Researcher: The target is the DUF3368 domain-containing protein from Phaeodactylibacter sp.
Target sequence: MIVVSDTSAITNLIQIDHLWLLREVYQNIIIPQAVYDELVSDTKNKLIIESLSWIKIKEVKENDITRNLKEVLDPGESEAITLALELDADFIIIDEKKGRKIAEDYGLRKIGLVGILVESKRKGLIKEVRNLLEQLIEKANFFVSEKLYKDVLFQLNEL
Starting binder, the first working design: DDYNAMSSYEDIMYYVLEYDPDPEAEKVQVLYDSVKEYKDNNEVSEEAKELLEKAGKLLEKLQ

In silico complex, binder last:
Amino acid sequence: MIVVSDTSAITNLIQIDHLWLLREVYQNIIIPQAVYDELVSDTKNKLIIESLSWIKIKEVKENDITRNLKEVLDPGESEAITLALELDADFIIIDEKKGRKIAEDYGLRKIGLVGILVESKRKGLIKEVRNLLEQLIEKANFFVSEKLYKDVLFQLNEL
Amino acid sequence: DDYNAMSSYEDIMYYVLEYDPDPEAEKVQVLYDSVKEYKDNNEVSEEAKELLEKAGKLLEKLQ
């Protein structure tokens, strides 16, 4: 399984001390240089990322796709989409609306943070998504409305 | 303020449609209605439209 990640899911999972879920669900995560640079701009994240052998850093090839994407997306998203295409990735981890749409336009399979939490529950790695979703709202930059929160938990039998 | 709405709805709808072994009509209907309302007020992905079609067909089978 080949999984490429953008920055946001990694930073959010670090904030709630559940980055280990990515290893258990996917075994290995690949990030482009731009995502690495974004992560390590915070010293705490640098220490964590550099300690983990299951997060691999790969450079993207400069081509017309990469250059065109950087005109409309930030460098992390642009390189994550490019790298996912180069590697024929099974999934790209990406939550941002515009990046997800562009990834889809290129035929990439997407998963976001909610999908990772749901899969973690399905695999028995966590018992409840509710607690983690609450921590994301309180401690991290994962913004959801009350309606979305209730809709997700209703589907999971956690209301 | 719903930055994660599209990704979250796509992810949970995919789970319900592909992995839930015993989907309940009420839950599928609530999810369908919520995503459709979001679609009526926002630009959505082709995946979201496909998931809505899949959910609609599932609702027909559950009735």
Everything said here about structure and binding comes from computational prediction, not from measurement. First substitution: serine in place of Asn4, in the binder's N-terminal loop. What does Asn4 do there?

Modeller: Asn4 lies against the target's Phe142 and hydrogen-bonds to the backbone of Phe143. The serine mutant comes out behind in the prediction, so the working design stays as it is. Ser4 rests on the target's Lys97 instead, and the binder's Asp2 loses a hydrogen bond to Ser145. Serine is smaller than asparagine and probably cannot keep hold of the two phenylalanines.

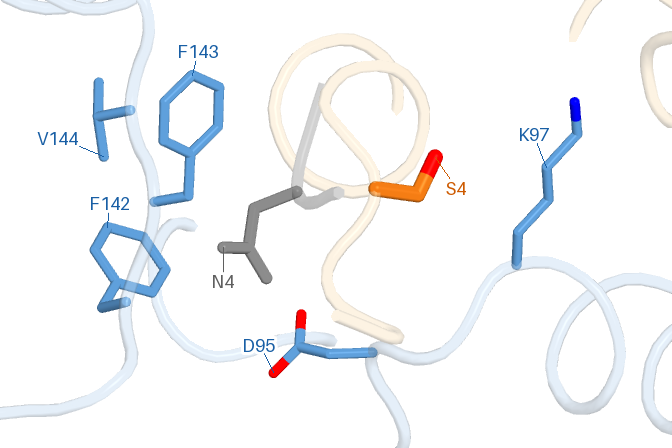
Serine in place of Asn4, with the old side chain in gray, the new one in orange and target residues including Lys97, Phe142 and Phe143 in blue. The close-ups each come from a single predicted structure, whose polar contacts are dashed; the text counts only contacts that most of the models share.

Researcher: Next, tyrosine in place of Asp11, on the binder's first helix.

Modeller: Asp11 forms a salt bridge with the target's Arg100, hydrogen-bonds to the backbone of Gly112 and Gly115, and packs against Val114 and Gly115. It also sits near Asp95, a like charge. The mutant is predicted to bind far more weakly, and the working design is kept. The model no longer settles on a dependable placement, so there are no new contacts to interpret. A likely factor is the loss of the negative charge that faces Arg100.

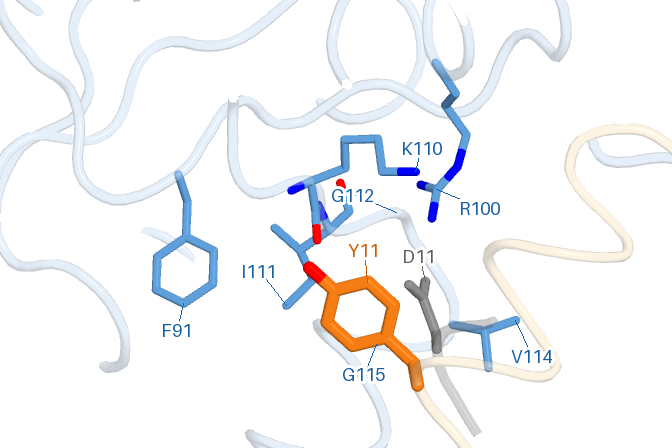
Tyrosine in place of Asp11, laid onto the earlier design's pose, near the target's Arg100, Gly112, Val114 and Gly115.

Researcher: Now two substitutions on the second helix: leucine in place of Lys27 and tyrosine in place of Leu31.

Modeller: Lys27 packs on the target's Phe154 and Gln155, hydrogen-bonds to Asn157, and uses its own backbone to hydrogen-bond with Gln155. Leu31 packs on Gln155 too. Together the substitutions are predicted to weaken binding severely, and the working design is unchanged. Again the mutant has no trustworthy pose. Leucine's side chain cannot hydrogen-bond to Asn157, which may contribute, but the pair cannot be separated.

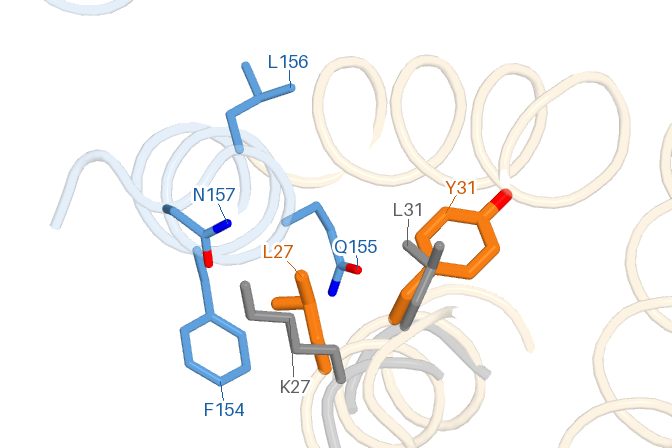
Leucine in place of Lys27 and tyrosine in place of Leu31, laid onto the earlier design's pose, near the target's Phe154, Gln155 and Asn157.

Researcher: Another pair: leucine in place of Tyr9 on the first helix, and valine in place of Glu43 in the loop before the third.

Modeller: Tyr9 packs on the target's Leu148 and Asp151 and hydrogen-bonds to Asp151. Glu43 reaches Lys97 through a backbone hydrogen bond. This mutant falls far behind in the prediction, so neither substitution is carried forward. Its placement is too uncertain to give contacts. Leucine can still be greasy against Leu148 but cannot hydrogen-bond to Asp151, a plausible part of the loss; valine's share is unknown.

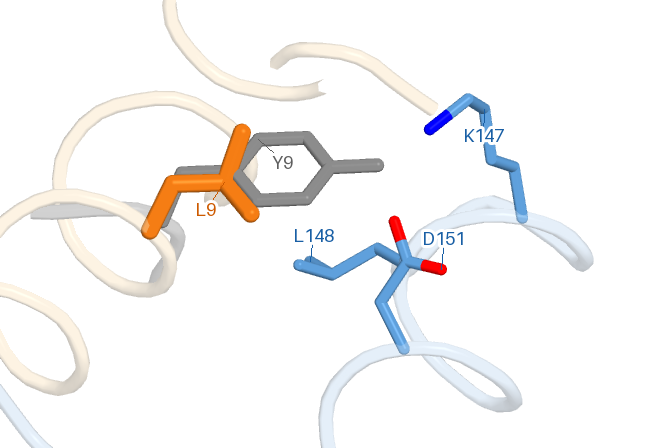
Leucine in place of Tyr9, near the target's Lys147, Leu148 and Asp151.

Researcher: Then lysine in place of Ser8 with arginine in place of Tyr14, both on the first helix.

Modeller: Ser8 is tucked against the target's Val114 and Leu148, while Tyr14 packs on Arg109 and hydrogen-bonds to it. The double mutant is predicted to diminish binding greatly, and the working design stands. No reliable interface remains to be read. Both substitutions look awkward on charge: Lys8 would face two nonpolar residues, and Arg14 would meet another arginine. Which matters more is not resolved.

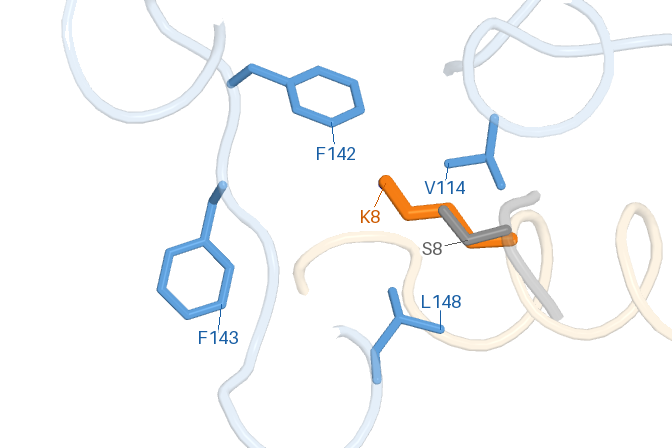
Lysine in place of Ser8, near the target's Val114, Phe142, Phe143 and Leu148.

Researcher: Tyrosine in place of Ser7 and lysine in place of Ile12, again on the first helix?

Modeller: Ser7 hydrogen-bonds to the target's Asp95 and packs on Asp95 and Arg100. Ile12 packs on Gln155 and Leu156. With both replaced, the mutant is predicted to bind much more weakly, and the working design remains in place. The model cannot position it with any assurance. Tyrosine is far bulkier than serine, and lysine puts a charge where a nonpolar side chain met Leu156; either could be to blame.

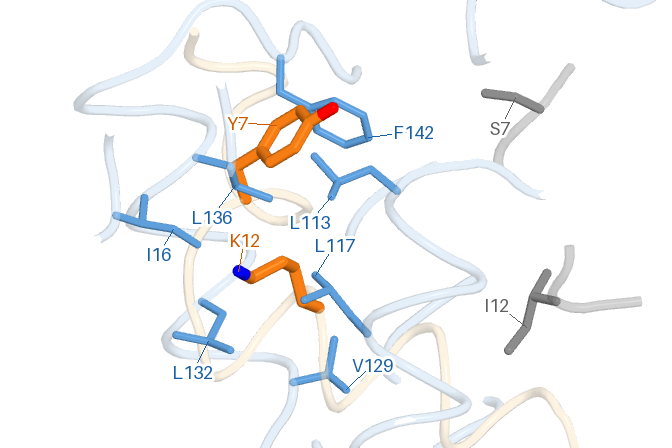
Tyrosine in place of Ser7 and lysine in place of Ile12, laid onto the earlier design's pose, with target residues including Leu113, Leu117 and Phe142.

Researcher: What about alanine in place of Ser8 together with lysine in place of Tyr19, near the end of the first helix?

Modeller: Ser8 has the contacts with the target's Val114 and Leu148 already described, and Tyr19 packs on Arg122. This mutant comes out ahead in the prediction and becomes the working design, carrying both substitutions. Ala8 keeps both of its neighbors, while Lys19 now sits near Arg122, a like charge. Elsewhere, the binder's Met6 gains packing on Lys97 and Tyr14 loses its hydrogen bond to Arg109. A small nonpolar residue suits the Val114 and Leu148 surface, but the gain belongs to the pair.

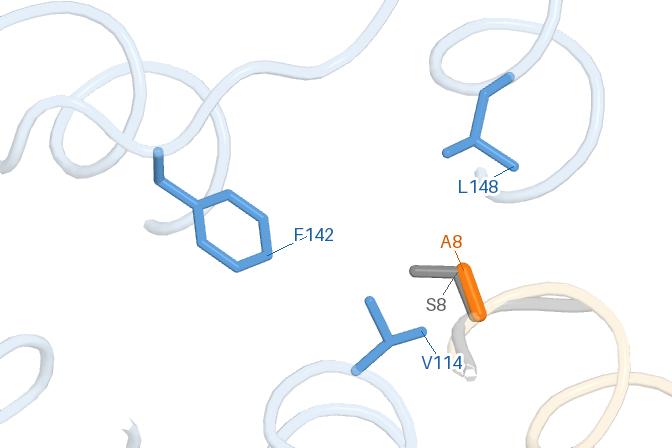
Alanine in place of Ser8, near the target's Val114, Phe142 and Leu148.

Researcher: On that background, phenylalanine in place of Tyr9.

Modeller: Tyr9 still packs on the target's Leu148 and Asp151 and hydrogen-bonds to Asp151. The substitution is predicted to weaken binding, and the working design keeps its tyrosine. Phe9 retains only the packing on Leu148. Asp2 loses its contacts with Ser145, although Tyr3 gains contacts with Asp95 and Val114. Since phenylalanine preserves the aromatic ring, the missing hydroxyl is the likely cost.

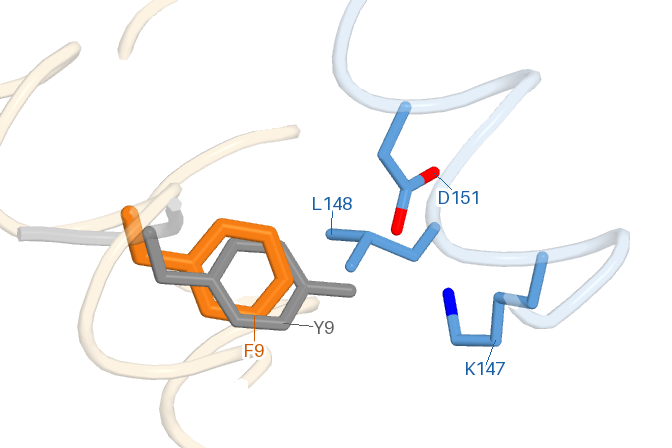
Phenylalanine in place of Tyr9, near the target's Lys147, Leu148 and Asp151.

Researcher: Methionine in place of Leu31, on the second helix?

Modeller: Leu31 packs on the target's Gln155. The mutant comes out behind, so leucine stays in the working design. Met31 packs on the same Gln155, and no other contact changes. The contacts do not explain this result.

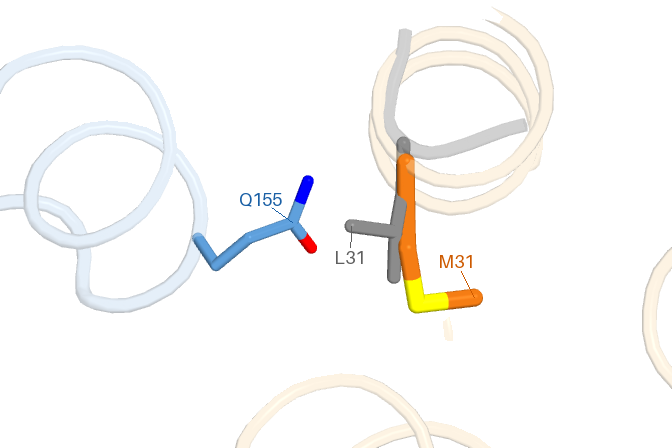
Methionine in place of Leu31, near the target's Gln155.

Researcher: Isoleucine in place of Tyr15, in the middle of the first helix.

Modeller: In the working design, Tyr15 packs on the target's Val118 and Arg122. Isoleucine is predicted to strengthen binding, and it is carried forward. Ile15 packs on Gly115, Val118 and Glu119. Around it, Asp2 gives up contacts with Ser145 and Leu148, while Tyr3 gains packing on Asp95, Ala5 on Leu148, and Ser7 a hydrogen bond to Arg100. A smaller, nonpolar side chain may simply sit better against Gly115 and Val118.

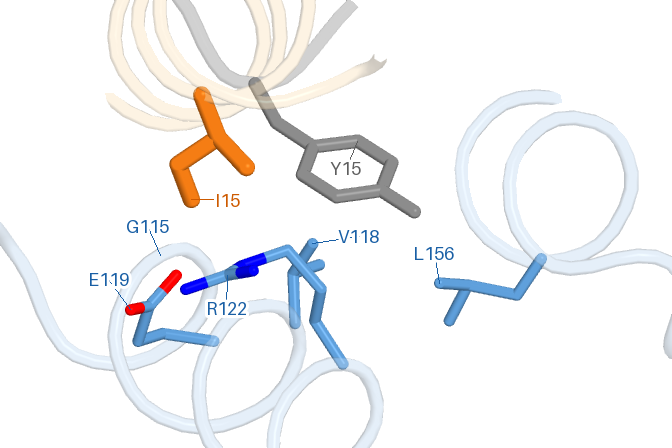
Isoleucine in place of Tyr15, near the target's Gly115, Val118, Glu119 and Arg122.

Researcher: Now valine in place of Tyr3, in the N-terminal loop, with glutamate in place of Ser7.

Modeller: Tyr3 is well connected: it packs on the target's Asp95, Val114 and Phe142, hydrogen-bonds to Asp95 and to the backbone of Val114, and pairs backbone to backbone with Phe143. Ser7 packs on Arg100 and hydrogen-bonds to it and to the backbone of Asp95. The double mutant comes out level with the working design, which is retained. Val3 makes no lasting contact, whereas Glu7 packs on Lys97 and Arg100. Glutamate's negative charge near two positive residues may offset the loss of Tyr3, though the pair cannot prove it.

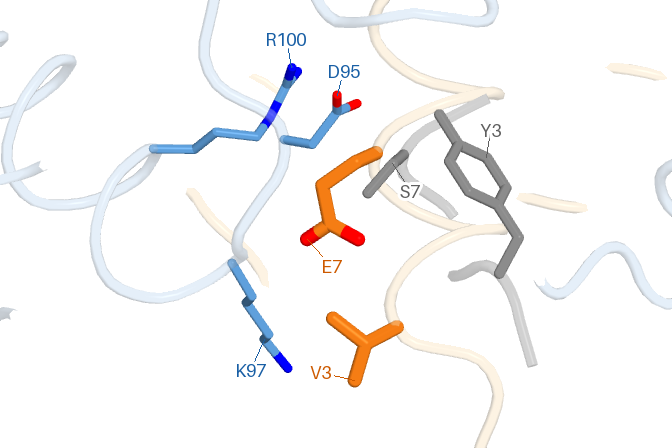
Valine in place of Tyr3 and glutamate in place of Ser7, with the old binder laid onto the new pose, near the target's Asp95, Lys97 and Arg100.

Researcher: Tyrosine in place of Asp11 once more, this time on the current working design.

Modeller: Asp11 holds its salt bridge with the target's Arg100, packs on Ile111 and Gly115, and hydrogen-bonds to the backbone of Gly112. The mutant is predicted to bind far more weakly, and aspartate stays. This time the pose can be read: Tyr11 packs on Ile111, Gly115, Val118 and Glu119, and hydrogen-bonds to Glu119. Even with that added packing, it has no charge to offer Arg100, the likeliest reason for the loss.

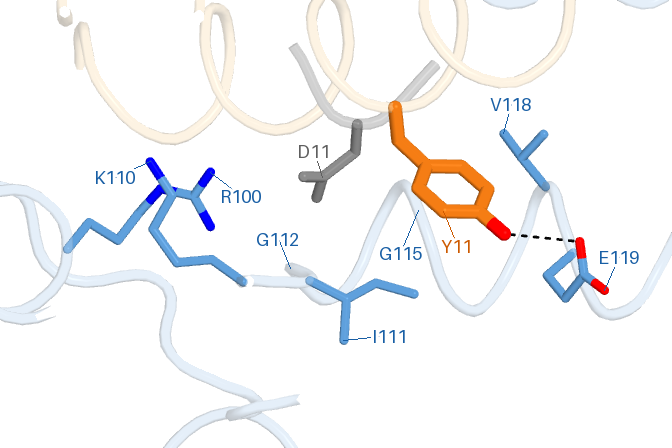
Tyrosine in place of Asp11 on the later design, near the target's Arg100, Gly112, Gly115 and Glu119.

Researcher: And its neighbor: methionine in place of Glu10.

Modeller: Glu10 forms a salt bridge with the target's Arg100 but lies near Glu104, a like charge. The mutant is predicted to bind more tightly and becomes the working design. Met10 only grazes Arg100 and Glu104. Tyr3 gains packing on Leu113 and a hydrogen bond to its backbone, while Ser34 loses one to Lys147. Relief from the repulsion by Glu104 may outweigh the lost salt bridge, particularly as Asp11 still serves Arg100.

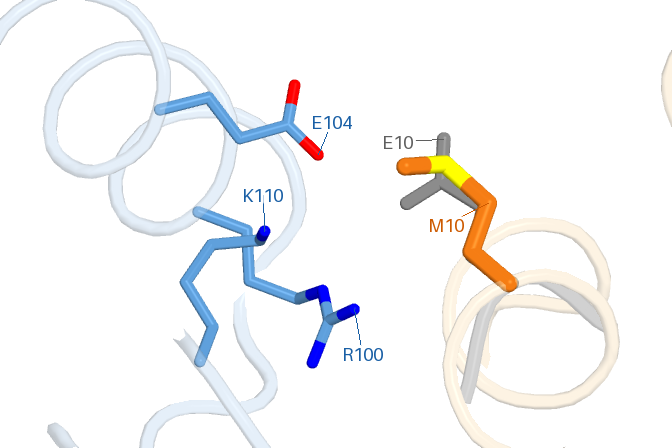
Methionine in place of Glu10, near the target's Arg100, Glu104 and Lys110.

Researcher: Two tyrosines next, in place of Ala5 at the start of the first helix and Ser45 in the loop before the third.

Modeller: Ala5 packs on the target's Leu148; Ser45 packs on Glu104 and hydrogen-bonds to it. Together the substitutions are predicted to diminish binding, and the working design keeps the smaller residues. Tyr5 packs on Lys147 and Leu148, and Tyr45 on Lys101 and Glu104, without Ser45's hydrogen bond. Tyr3 also shifts, losing its contacts with Asp95. The added bulk may disturb that loop, but the two tyrosines cannot be judged separately.

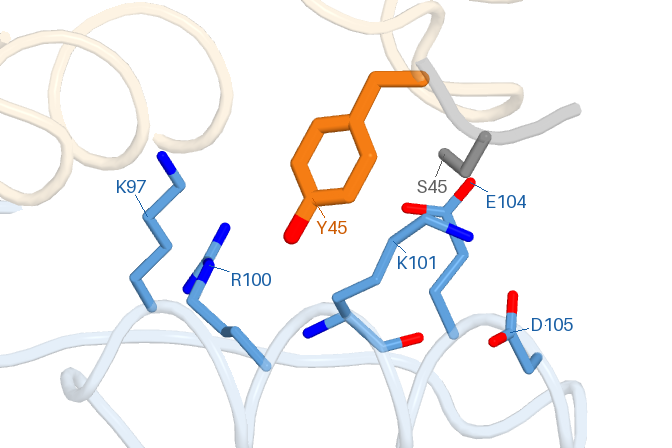
Tyrosine in place of Ser45, near the target's Lys97, Arg100, Lys101 and Glu104.

Researcher: Alanine in place of Val35, on the second helix?

Modeller: Val35 has no lasting contact with the target. Even so, the mutant comes out ahead in the prediction, and alanine is carried forward. Ala35 does not touch the target either. Elsewhere, Glu18 gains a salt bridge with Arg109, and Ser34 hydrogen bonds to Lys147 and Asp151, while Tyr9 loses one to Lys147. Why a residue away from the interface brings these shifts is not something the contacts show.

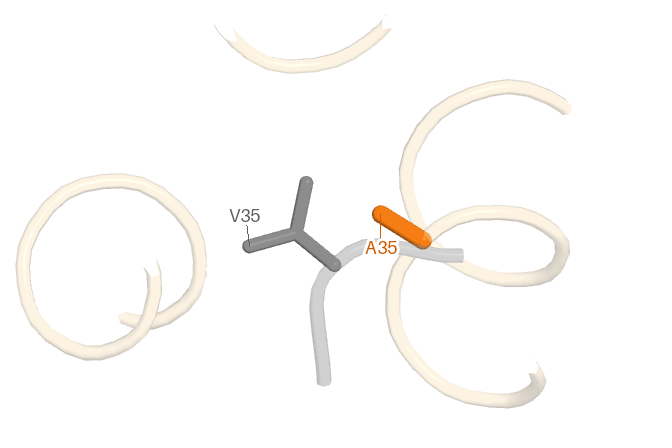
Alanine in place of Val35, with no target residue close enough to be drawn.

Researcher: Phenylalanine in place of Tyr3, in the N-terminal loop.

Modeller: Tyr3 packs on the target's Asp95, Val114 and Phe142, hydrogen-bonds to Asp95 and to the backbone of Leu113 and Val114, and pairs backbone to backbone with Phe143. The mutant is predicted to bind more weakly, so tyrosine stays. Phe3 has little more than a glancing contact with Asp95. The ring is still there but the hydroxyl is not, which suggests that its polarity helps anchor this loop.

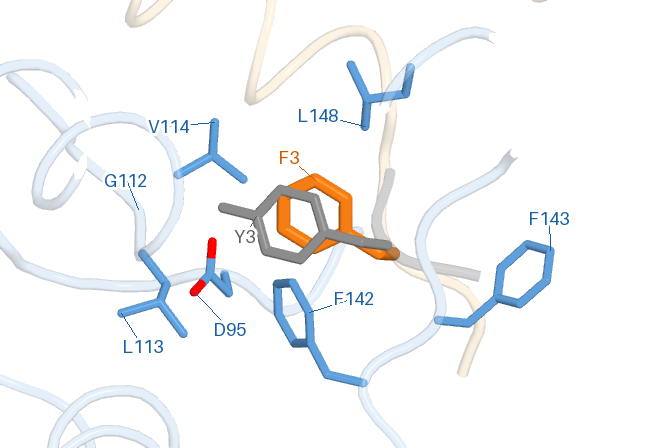
Phenylalanine in place of Tyr3, near the target's Asp95, Leu113, Val114 and Phe142.

Researcher: Where does the working design end up?

Modeller: It carries alanine at 8, methionine at 10, isoleucine at 15, lysine at 19 and alanine at 35, and is predicted to bind far more tightly than the starting design.
Final design: DDYNAMSAYMDIMYIVLEKDPDPEAEKVQVLYDSAKEYKDNNEVSEEAKELLEKAGKLLEKLQ

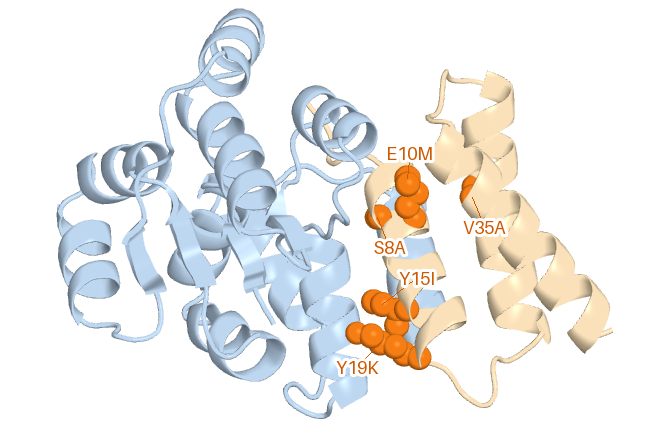
The whole final complex, with the target in pale blue, the binder in pale orange and the side chains that differ from the start as orange spheres.

Researcher: What, then, does this target want from a binder?

Modeller: The predictions favor a first helix that matches the target's surface residue by residue. Position 11 needs a negative charge for Arg100; tyrosine fails there on two backgrounds. Position 9 favors tyrosine, which combines packing on Leu148 with a hydrogen bond to Asp151. Position 8 should be small and uncharged against Val114 and Leu148, and position 15 favors isoleucine over tyrosine beside Val118. At position 10, methionine is preferred to an acid near Glu104.

In the N-terminal loop, Asn4 is favored over serine, and Tyr3 over phenylalanine. Tyr3 may not be indispensable, since valine there came out level when glutamate replaced Ser7.

On the second helix, leucine is preferred to methionine at 31, and Lys27 looks worth keeping for Phe154, Gln155 and Asn157, though it was only tested alongside a change at 31. Alanine at 35 helps for reasons that remain unclear.

What to avoid is a positive charge against the Val114 and Leu148 patch, and probably bulk at positions 5, 7 and 45, although those cautions rest on paired substitutions.